The target is an anaerobic benzoate catabolism transcriptional regulator from Roseobacteraceae, possibly just one domain of it.

Target sequence: MTSIKRLRKLKGWNQTTLAEASGLEQSTISKIERGWDGATIRSLSYIAEALEVPLYQLFVDDKELAELRLLEVFRTLPDERKQGWLDMARAVLDQHPPAEE

Starting binder: HKSPKERREAVANMLAHMLVAGMQFVEFAKAKKRGDSPEEIQRLKNDVLDDAELALAEFRKNLPEDSIPVRNIKGFIEWVKTL

Folding the sequences together gives this model.
């Protein structure tokens, strides 16, 4: 994830420093930065807390990766669960303000 | 009562939680398909449920209990428990 690397470098940190600050192994940080998609919200939240940003900031430079992951989630869900997932995503997006508000 | 910037950030954060929880489900589904050990499948199932609960908590910060995201993530949690 490019966002995590950028934020880490803004603090002048190497991967070992981020691992120590987040309580994770350096190999885990390395995997996540390279795009490993098995990290939990809890692990990513520890990283976000160490970098002093909310969780979504870990994704702002990784939009293409996030899009591919969303497609994979949709493809993996059984057909009867797909509509509920889409309805949930749309309802969250509907909270978005108009661009000029 | 939130500013437009705060609402955009709340939406982005809710979507990030959904994405990560969804990817944890993908990992669980792959492990089942591969025939991974029962212990590994159960660990991944627990990870899915934990992530979905964190997504639910994030939705509740921003949305009423009867909203579609709150209701649907709760239904997802109950469904995953049956797997």

All structures and outcomes here are model predictions, and none has been checked by experiment.

## Variant 1

Q: What do Asp51→Ala in binder helix 2 and Pro69→Met in helix 3 do?

A: They are predicted to impair binding, so the starting design remains the parent. Asp51 touches target Thr40 and hydrogen-bonds to the backbone of target Ile41, whereas alanine can only rest against Ile41. Met69 adds target Met88 to proline's contacts with Ala91 and Val92. The missing hydrogen bond is a plausible cost, though neither substitution is tested alone.

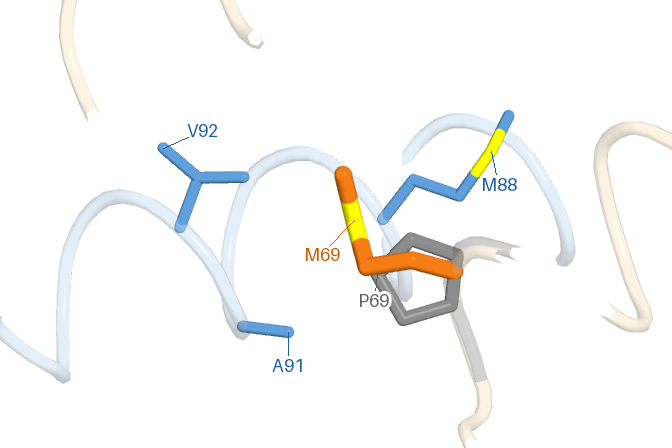
Pro69→Met beside target Met88, Ala91 and Val92, with the old side chain gray, the new one orange and target residues blue. The close-ups each come from a single predicted structure, whose polar contacts are dashed; a bond that most other predictions lack is treated as absent in the text.

## Variant 2

Q: How does the binder respond to Arg7→Ala, Ala16→Thr and Lys30→Arg, all in helix 1?

A: The predicted effect is neutral, and the parent stays. Thr16 meets target Leu55, Tyr56 and Phe59 just as alanine does, suggesting room for a slightly larger group. Position 7 trades target Pro97 for His96. Arg30 keeps the salt bridge to target Glu72 and adds one to Asp37, without evident net benefit.

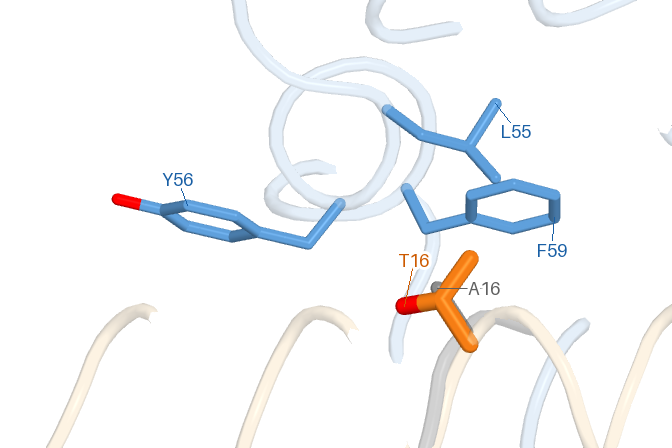
Ala16→Thr with target Leu55, Tyr56 and Phe59.

## Variant 3

Q: What follows from Phe25→Leu in helix 1, with Pro69→Ser and Asn72→Arg in helix 3?

A: This variant underperforms in silico and is dropped. Leu25 keeps target Leu77 but loses Thr76. Ser69 gives up packing against target Ala91 and Val92 for a hydrogen bond to the Met88 backbone. Arg72 swaps a hydrogen bond to the target Gly84 backbone for a salt bridge with Asp87. The new polar links may not repay the lost packing.

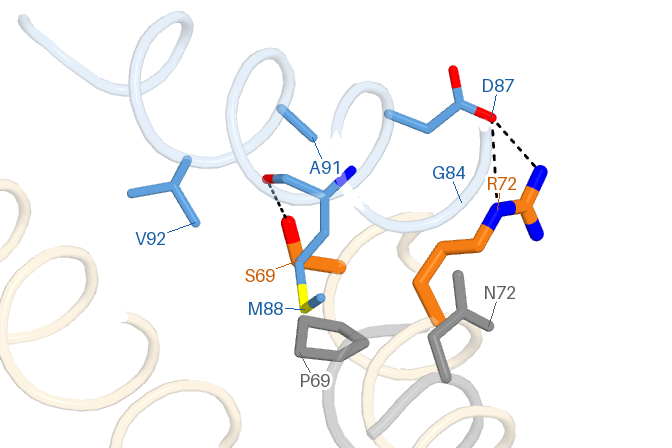
Asn72→Arg and Pro69→Ser with target Gly84, Asp87, Met88, Ala91 and Val92.

## Variant 4

Q: What happens with Asn13→Gln in helix 1 and Asp51→Asn in helix 2?

A: The pair is predicted to weaken binding and is not kept. Asn13 hydrogen-bonds to the backbone of target Leu55 and Tyr56, but here Gln13 only grazes Tyr56. Asn51 loses its hold on target Thr40 and Ile41, perhaps because an amide accepts a backbone hydrogen bond less well than a carboxylate.

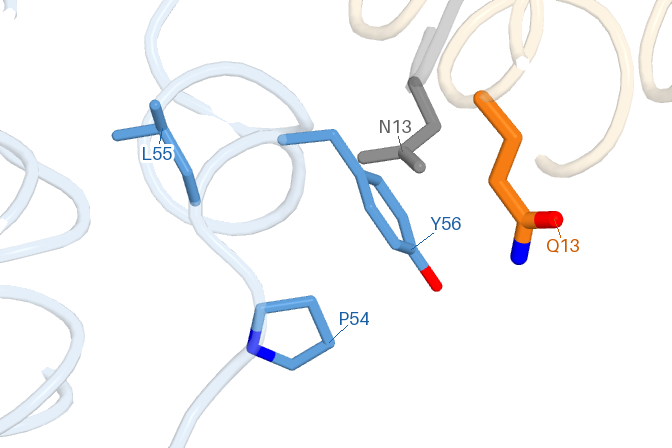
Asn13→Gln with target Pro54, Leu55 and Tyr56.

## Variant 5

Q: What if Asn13→Gln is paired with His17→Tyr, one turn along helix 1?

A: This variant outperforms in silico and becomes the parent. Gln13 now makes asparagine's backbone hydrogen bonds to target Leu55 and Tyr56 and lies against both residues. Tyr17 meets target Ile41 and Leu55 as histidine does, and its larger ring may cover these nonpolar side chains better. Comparison with variant 4 suggests that Asn51 was the liability there, or that Gln13 needs Tyr17.

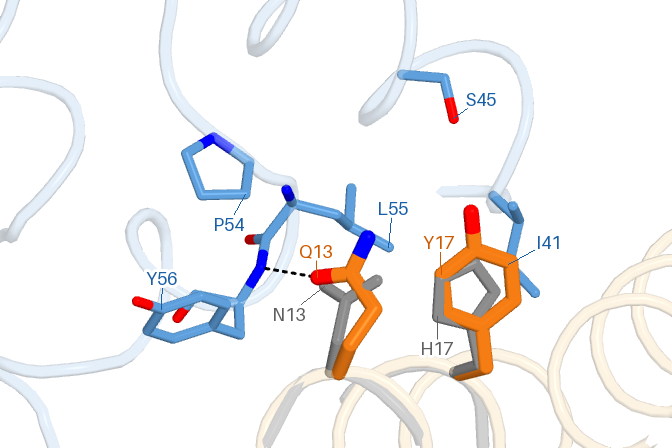
Asn13→Gln and His17→Tyr with target Ile41, Ser45, Pro54, Leu55 and Tyr56.

## Variant 6

Q: How do Leu15→Phe and Val20→Thr in helix 1 fare?

A: Together they are predicted to be harmless, without displacing the parent. Position 15 keeps target Leu93 and exchanges Val92 for Leu70. Thr20 retains target Thr40 and Ile41 but loses Leu44 and Phe59. Threonine resembles valine in size and branching, which may make its polarity tolerable.

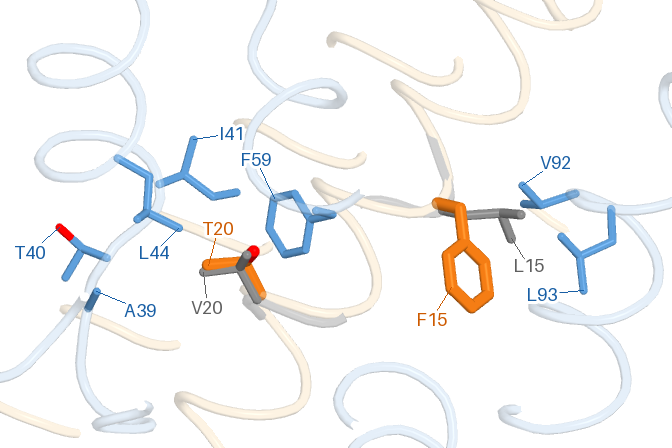
Val20→Thr and Leu15→Phe with target Ala39, Thr40, Ile41, Leu44, Phe59, Val92 and Leu93.

## Variant 7

Q: What comes of removing charges through Lys30→Leu in helix 1 and Asp47→Asn in helix 2?

A: Predicted binding is about unchanged, and the parent stands. Leu30 forfeits the salt bridge to target Glu72, while Asn47 sits against target Thr40 as aspartate does. Taken with variant 2, this suggests that ion pairs at position 30 contribute little.

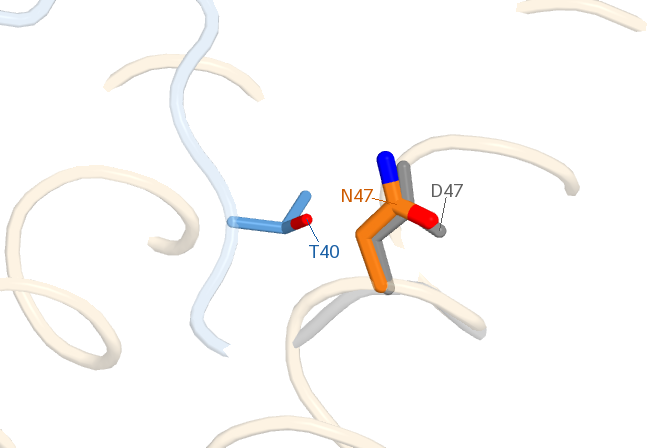
Asp47→Asn with target Thr40.

## Variant 8

Q: What is the effect of Pro4→Ile and Val11→Ala in helix 1, plus Asp50→Glu in helix 2?

A: The predicted effect is negative, so none is retained. Ile4 loses proline's contacts with target Pro97 and Glu101. Ala11 keeps target Gln95 and picks up Val92, but misses Leu93 and His96. The longer Glu50 forms a salt bridge with target Arg42, which apparently cannot offset the looser grip on the target's C-terminal end.

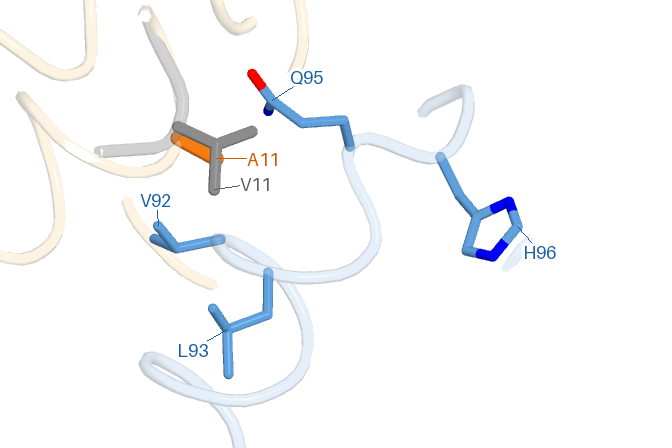
Val11→Ala with target Val92, Leu93, Gln95 and His96.

## Variant 9

Q: How does Glu27→Gln in helix 1 combine with Asp47→Asn and Ala55→Leu in helix 2?

A: The set is predicted to strengthen binding, making this the new parent. The contacts do not explain why. Position 27 has no lasting target contact in either form, position 47 still meets target Thr40, and position 55 still only brushes Ile41. Removing negative charge near target Asp37 or improving the binder's own packing might help, but both are conjecture.

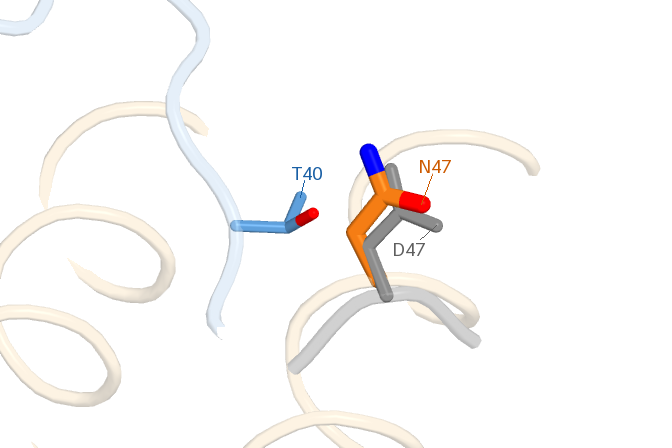
Asp47→Asn with target Thr40.

## Variant 10

Q: What do the neighboring helix 2 substitutions Leu54→Tyr and Leu55→Lys bring?

A: They are predicted to be very harmful and are discarded. Tyr54 adds target Arg42 to leucine's contact with Ile41, while position 55 goes from skimming target Ile41 to skimming Met88. These small shifts hardly account for the loss. Lysine's charge or tyrosine's bulk may disturb the nonpolar packing around helix 2.

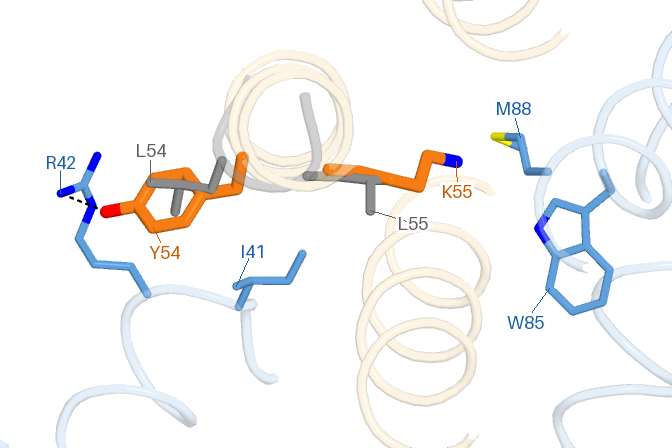
Leu54→Tyr and Leu55→Lys with target Ile41, Arg42, Trp85 and Met88.

## Variant 11

Q: Where do Tyr17→Ile, Gly22→Val and Phe25→Leu leave helix 1?

A: They are predicted to impair binding severely, and the parent holds. Ile17 keeps target Ile41 but loses Leu55. Val22 presses against target Val73 and Trp85, which glycine scarcely touches, and Leu25 retains target Thr76 and Leu77. Losing the ring at 17 and crowding a tight space at 22 are both possible causes.

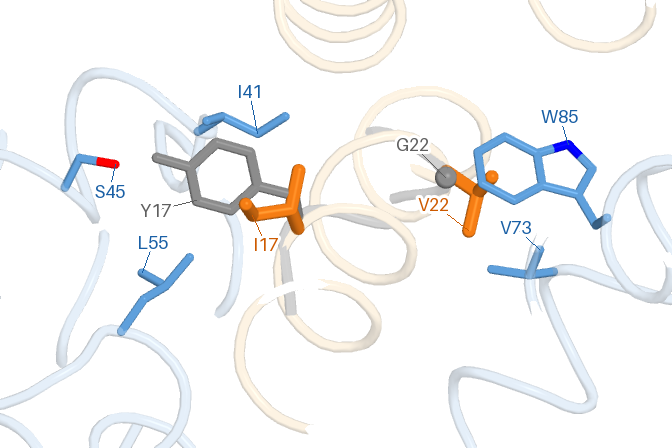
Tyr17→Ile and Gly22→Val with target Ile41, Ser45, Leu55, Val73 and Trp85.

## Variant 12

Q: What results from Val11→Ala with Ala21→Ile, both in helix 1?

A: The variant underperforms badly in silico and is set aside. Ala11 keeps target His96 but loses Leu93 and Gln95. Ile21 meets target Ile41 and Trp85, where alanine only brushes Trp85. Both Ala11 variants decline, and the larger drop here hints that position 21 has little spare room.

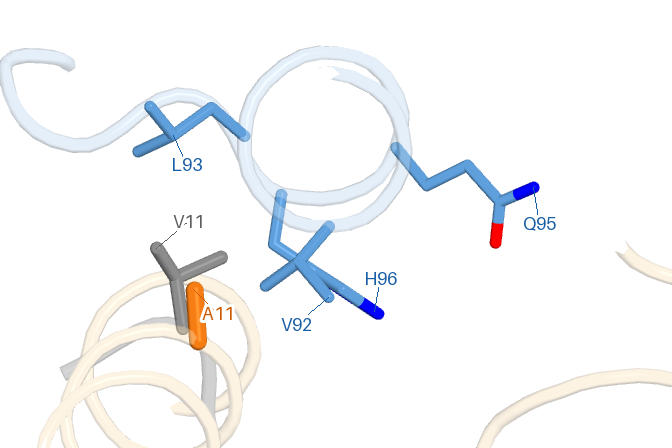
Val11→Ala with target Val92, Leu93, Gln95 and His96.

## Variant 13

Q: How do Ala16→Ser in helix 1 and Asn72→Leu in helix 3 affect the design?

A: They make little predicted difference, so the parent is unchanged. Ser16 preserves the contacts with target Tyr56 and Phe59. Leu72 cannot hydrogen-bond to the target Gly84 backbone, but lies against Gly84, Asp87 and Met88. That packing may stand in for the bond.

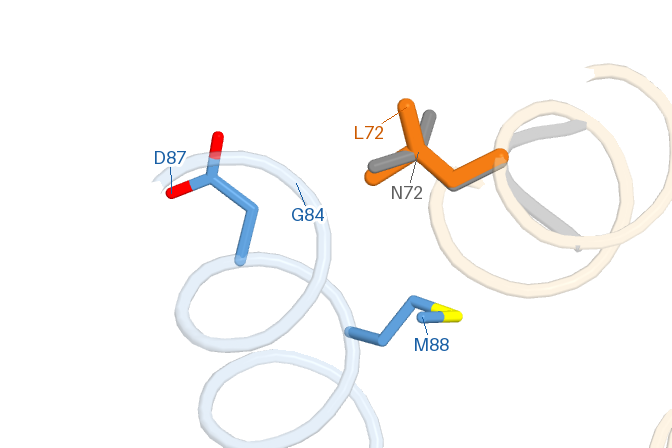
Asn72→Leu with target Gly84, Asp87 and Met88.

## Variant 14

Q: What happens when helix 1 takes Ala12→Val, Phe25→Trp and Lys30→Asn?

A: The combination is predicted to be harmful and goes no further. Val12 still meets target Tyr56, and Trp25 keeps target Thr76 and Leu77 while adding a hydrogen bond to Thr76. Asn30 loses the salt bridge to target Glu72, but that loss is tolerated in variant 7. Extra bulk at 12 or 25 could be responsible, as could the modest helix propensity of valine and asparagine.

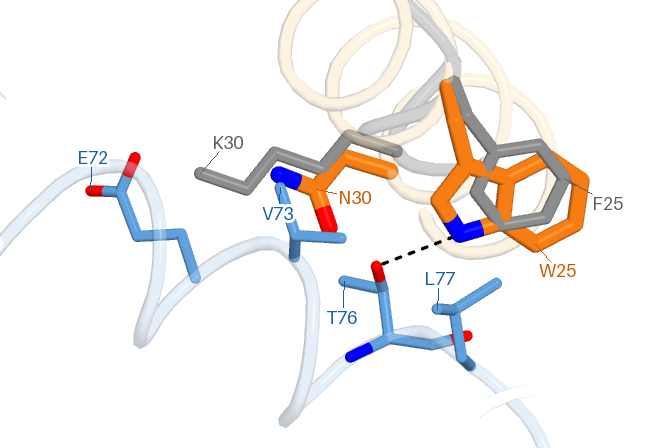
Phe25→Trp and Lys30→Asn with target Glu72, Val73, Thr76 and Leu77.

## Variant 15

Q: What about Arg8→Lys in helix 1, Leu54→Ile in helix 2 and Ile68→Val in helix 3?

A: The predicted effect is negative, and the parent remains. Ile54 still touches target Ile41, and Val68 still touches target Asp87. The clearest change is that Lys8 loses target His96 and Pro97, which may suit arginine's flat guanidinium group better.

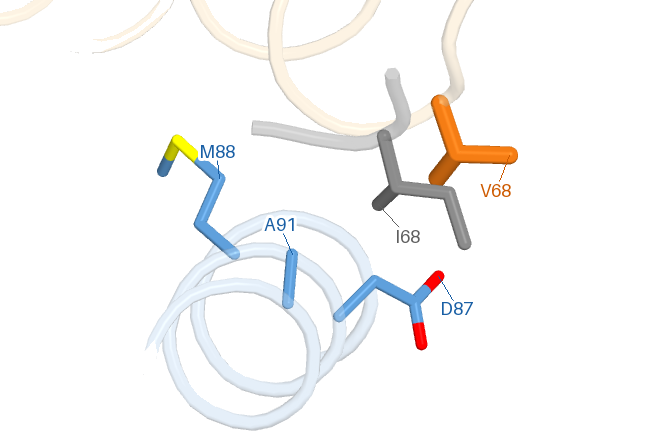
Ile68→Val with target Asp87, Met88 and Ala91.

## Variant 16

Q: What do Tyr17→Arg and Gln24→Arg in helix 1 do alongside Phe59→Tyr in helix 2?

A: They are predicted to weaken binding greatly and are rejected. Arg17 leaves target Ile41 and Leu55 for Tyr56. Arg24 loses glutamine's hydrogen bond to the target Ala39 backbone and its contact with Thr40, and merely grazes Ser45 and Leu55. Binder Tyr59 keeps target Val92 but loses Met88. The binder appears to shift, perhaps because long cations suit a nonpolar patch beside target Arg42 poorly.

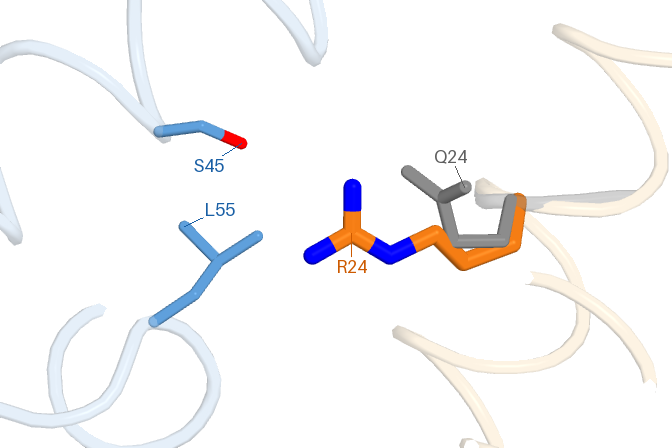
Gln24→Arg with target Ser45 and Leu55, the old binder superimposed on the new pose.

## Variant 17

Q: How do Arg7→Thr and Val20→Phe in helix 1 perform?

A: They underperform in silico and are not adopted. Thr7 keeps target Pro97 and adds His96. Phe20 retains target Ile41, Leu44 and Phe59, loses Thr40, and reaches Met1 and Leu55. Since variants with Ala7 or Thr20 hold level, an oversized ring at 20 is the likelier cause.

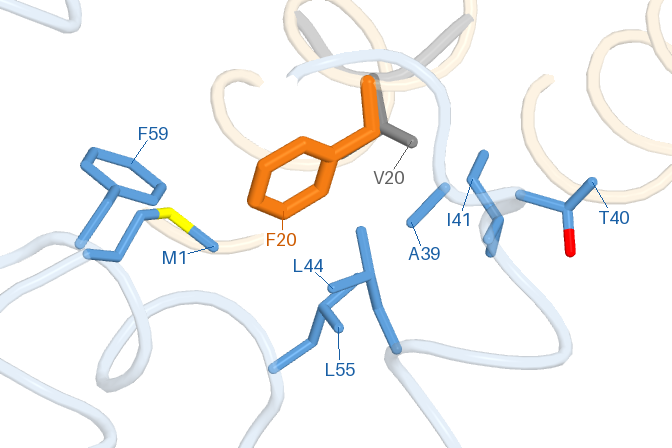
Val20→Phe with target Met1, Ala39, Thr40, Ile41, Leu44, Leu55 and Phe59.

## The resulting design

The best design is variant 9, carrying Asn13→Gln, His17→Tyr, Glu27→Gln, Asp47→Asn and Ala55→Leu. It far outperforms the starting binder in silico, and its interface is predicted with confidence.

Final binder: HKSPKERREAVAQMLAYMLVAGMQFVQFAKAKKRGDSPEEIQRLKNNVLDDAELLLAEFRKNLPEDSIPVRNIKGFIEWVKTL

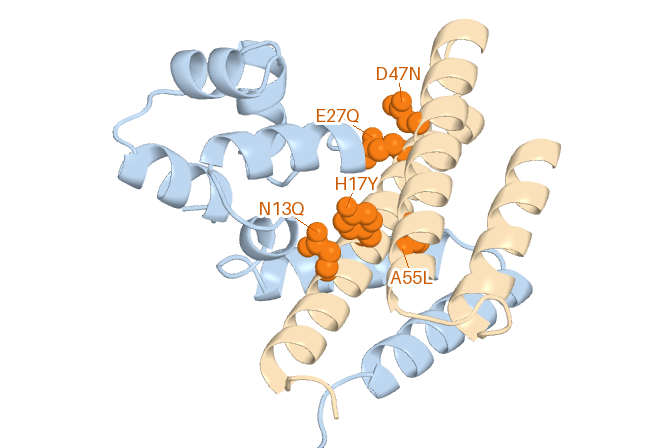
The final complex, with the target pale blue, the binder pale orange and side chains that differ from the start as orange spheres.

## What the predictions favor

Binder helix 1 carries most of the modelled interface. The predictions favor Gln13 bonding to the target Tyr56 backbone, Tyr17 over target Ile41 and Leu55, and a valine-sized residue at 20. Binder Met18 and Leu19 supply nonpolar contacts with target Trp85 and Phe59, respectively, though neither is varied. Binder Arg8 and Val11 seem worth keeping against the target's C-terminal end, as does Phe25 against target Leu77.

Binder Gln24 and Asp51 provide hydrogen bonds to the target backbone at Ala39 and Ile41. The best design also has neutral amides at 27 and 47 and leucines at 54 and 55, while binder positions 16, 30 and 72 appear flexible.

The predictions argue against bulk at binder positions 20 to 22, positive charge at 17, 24 or 55, and replacing Asp51 or Pro69. No variant that adds a salt bridge improves predicted binding. Because substitutions always come in groups, each single-position preference remains an inference.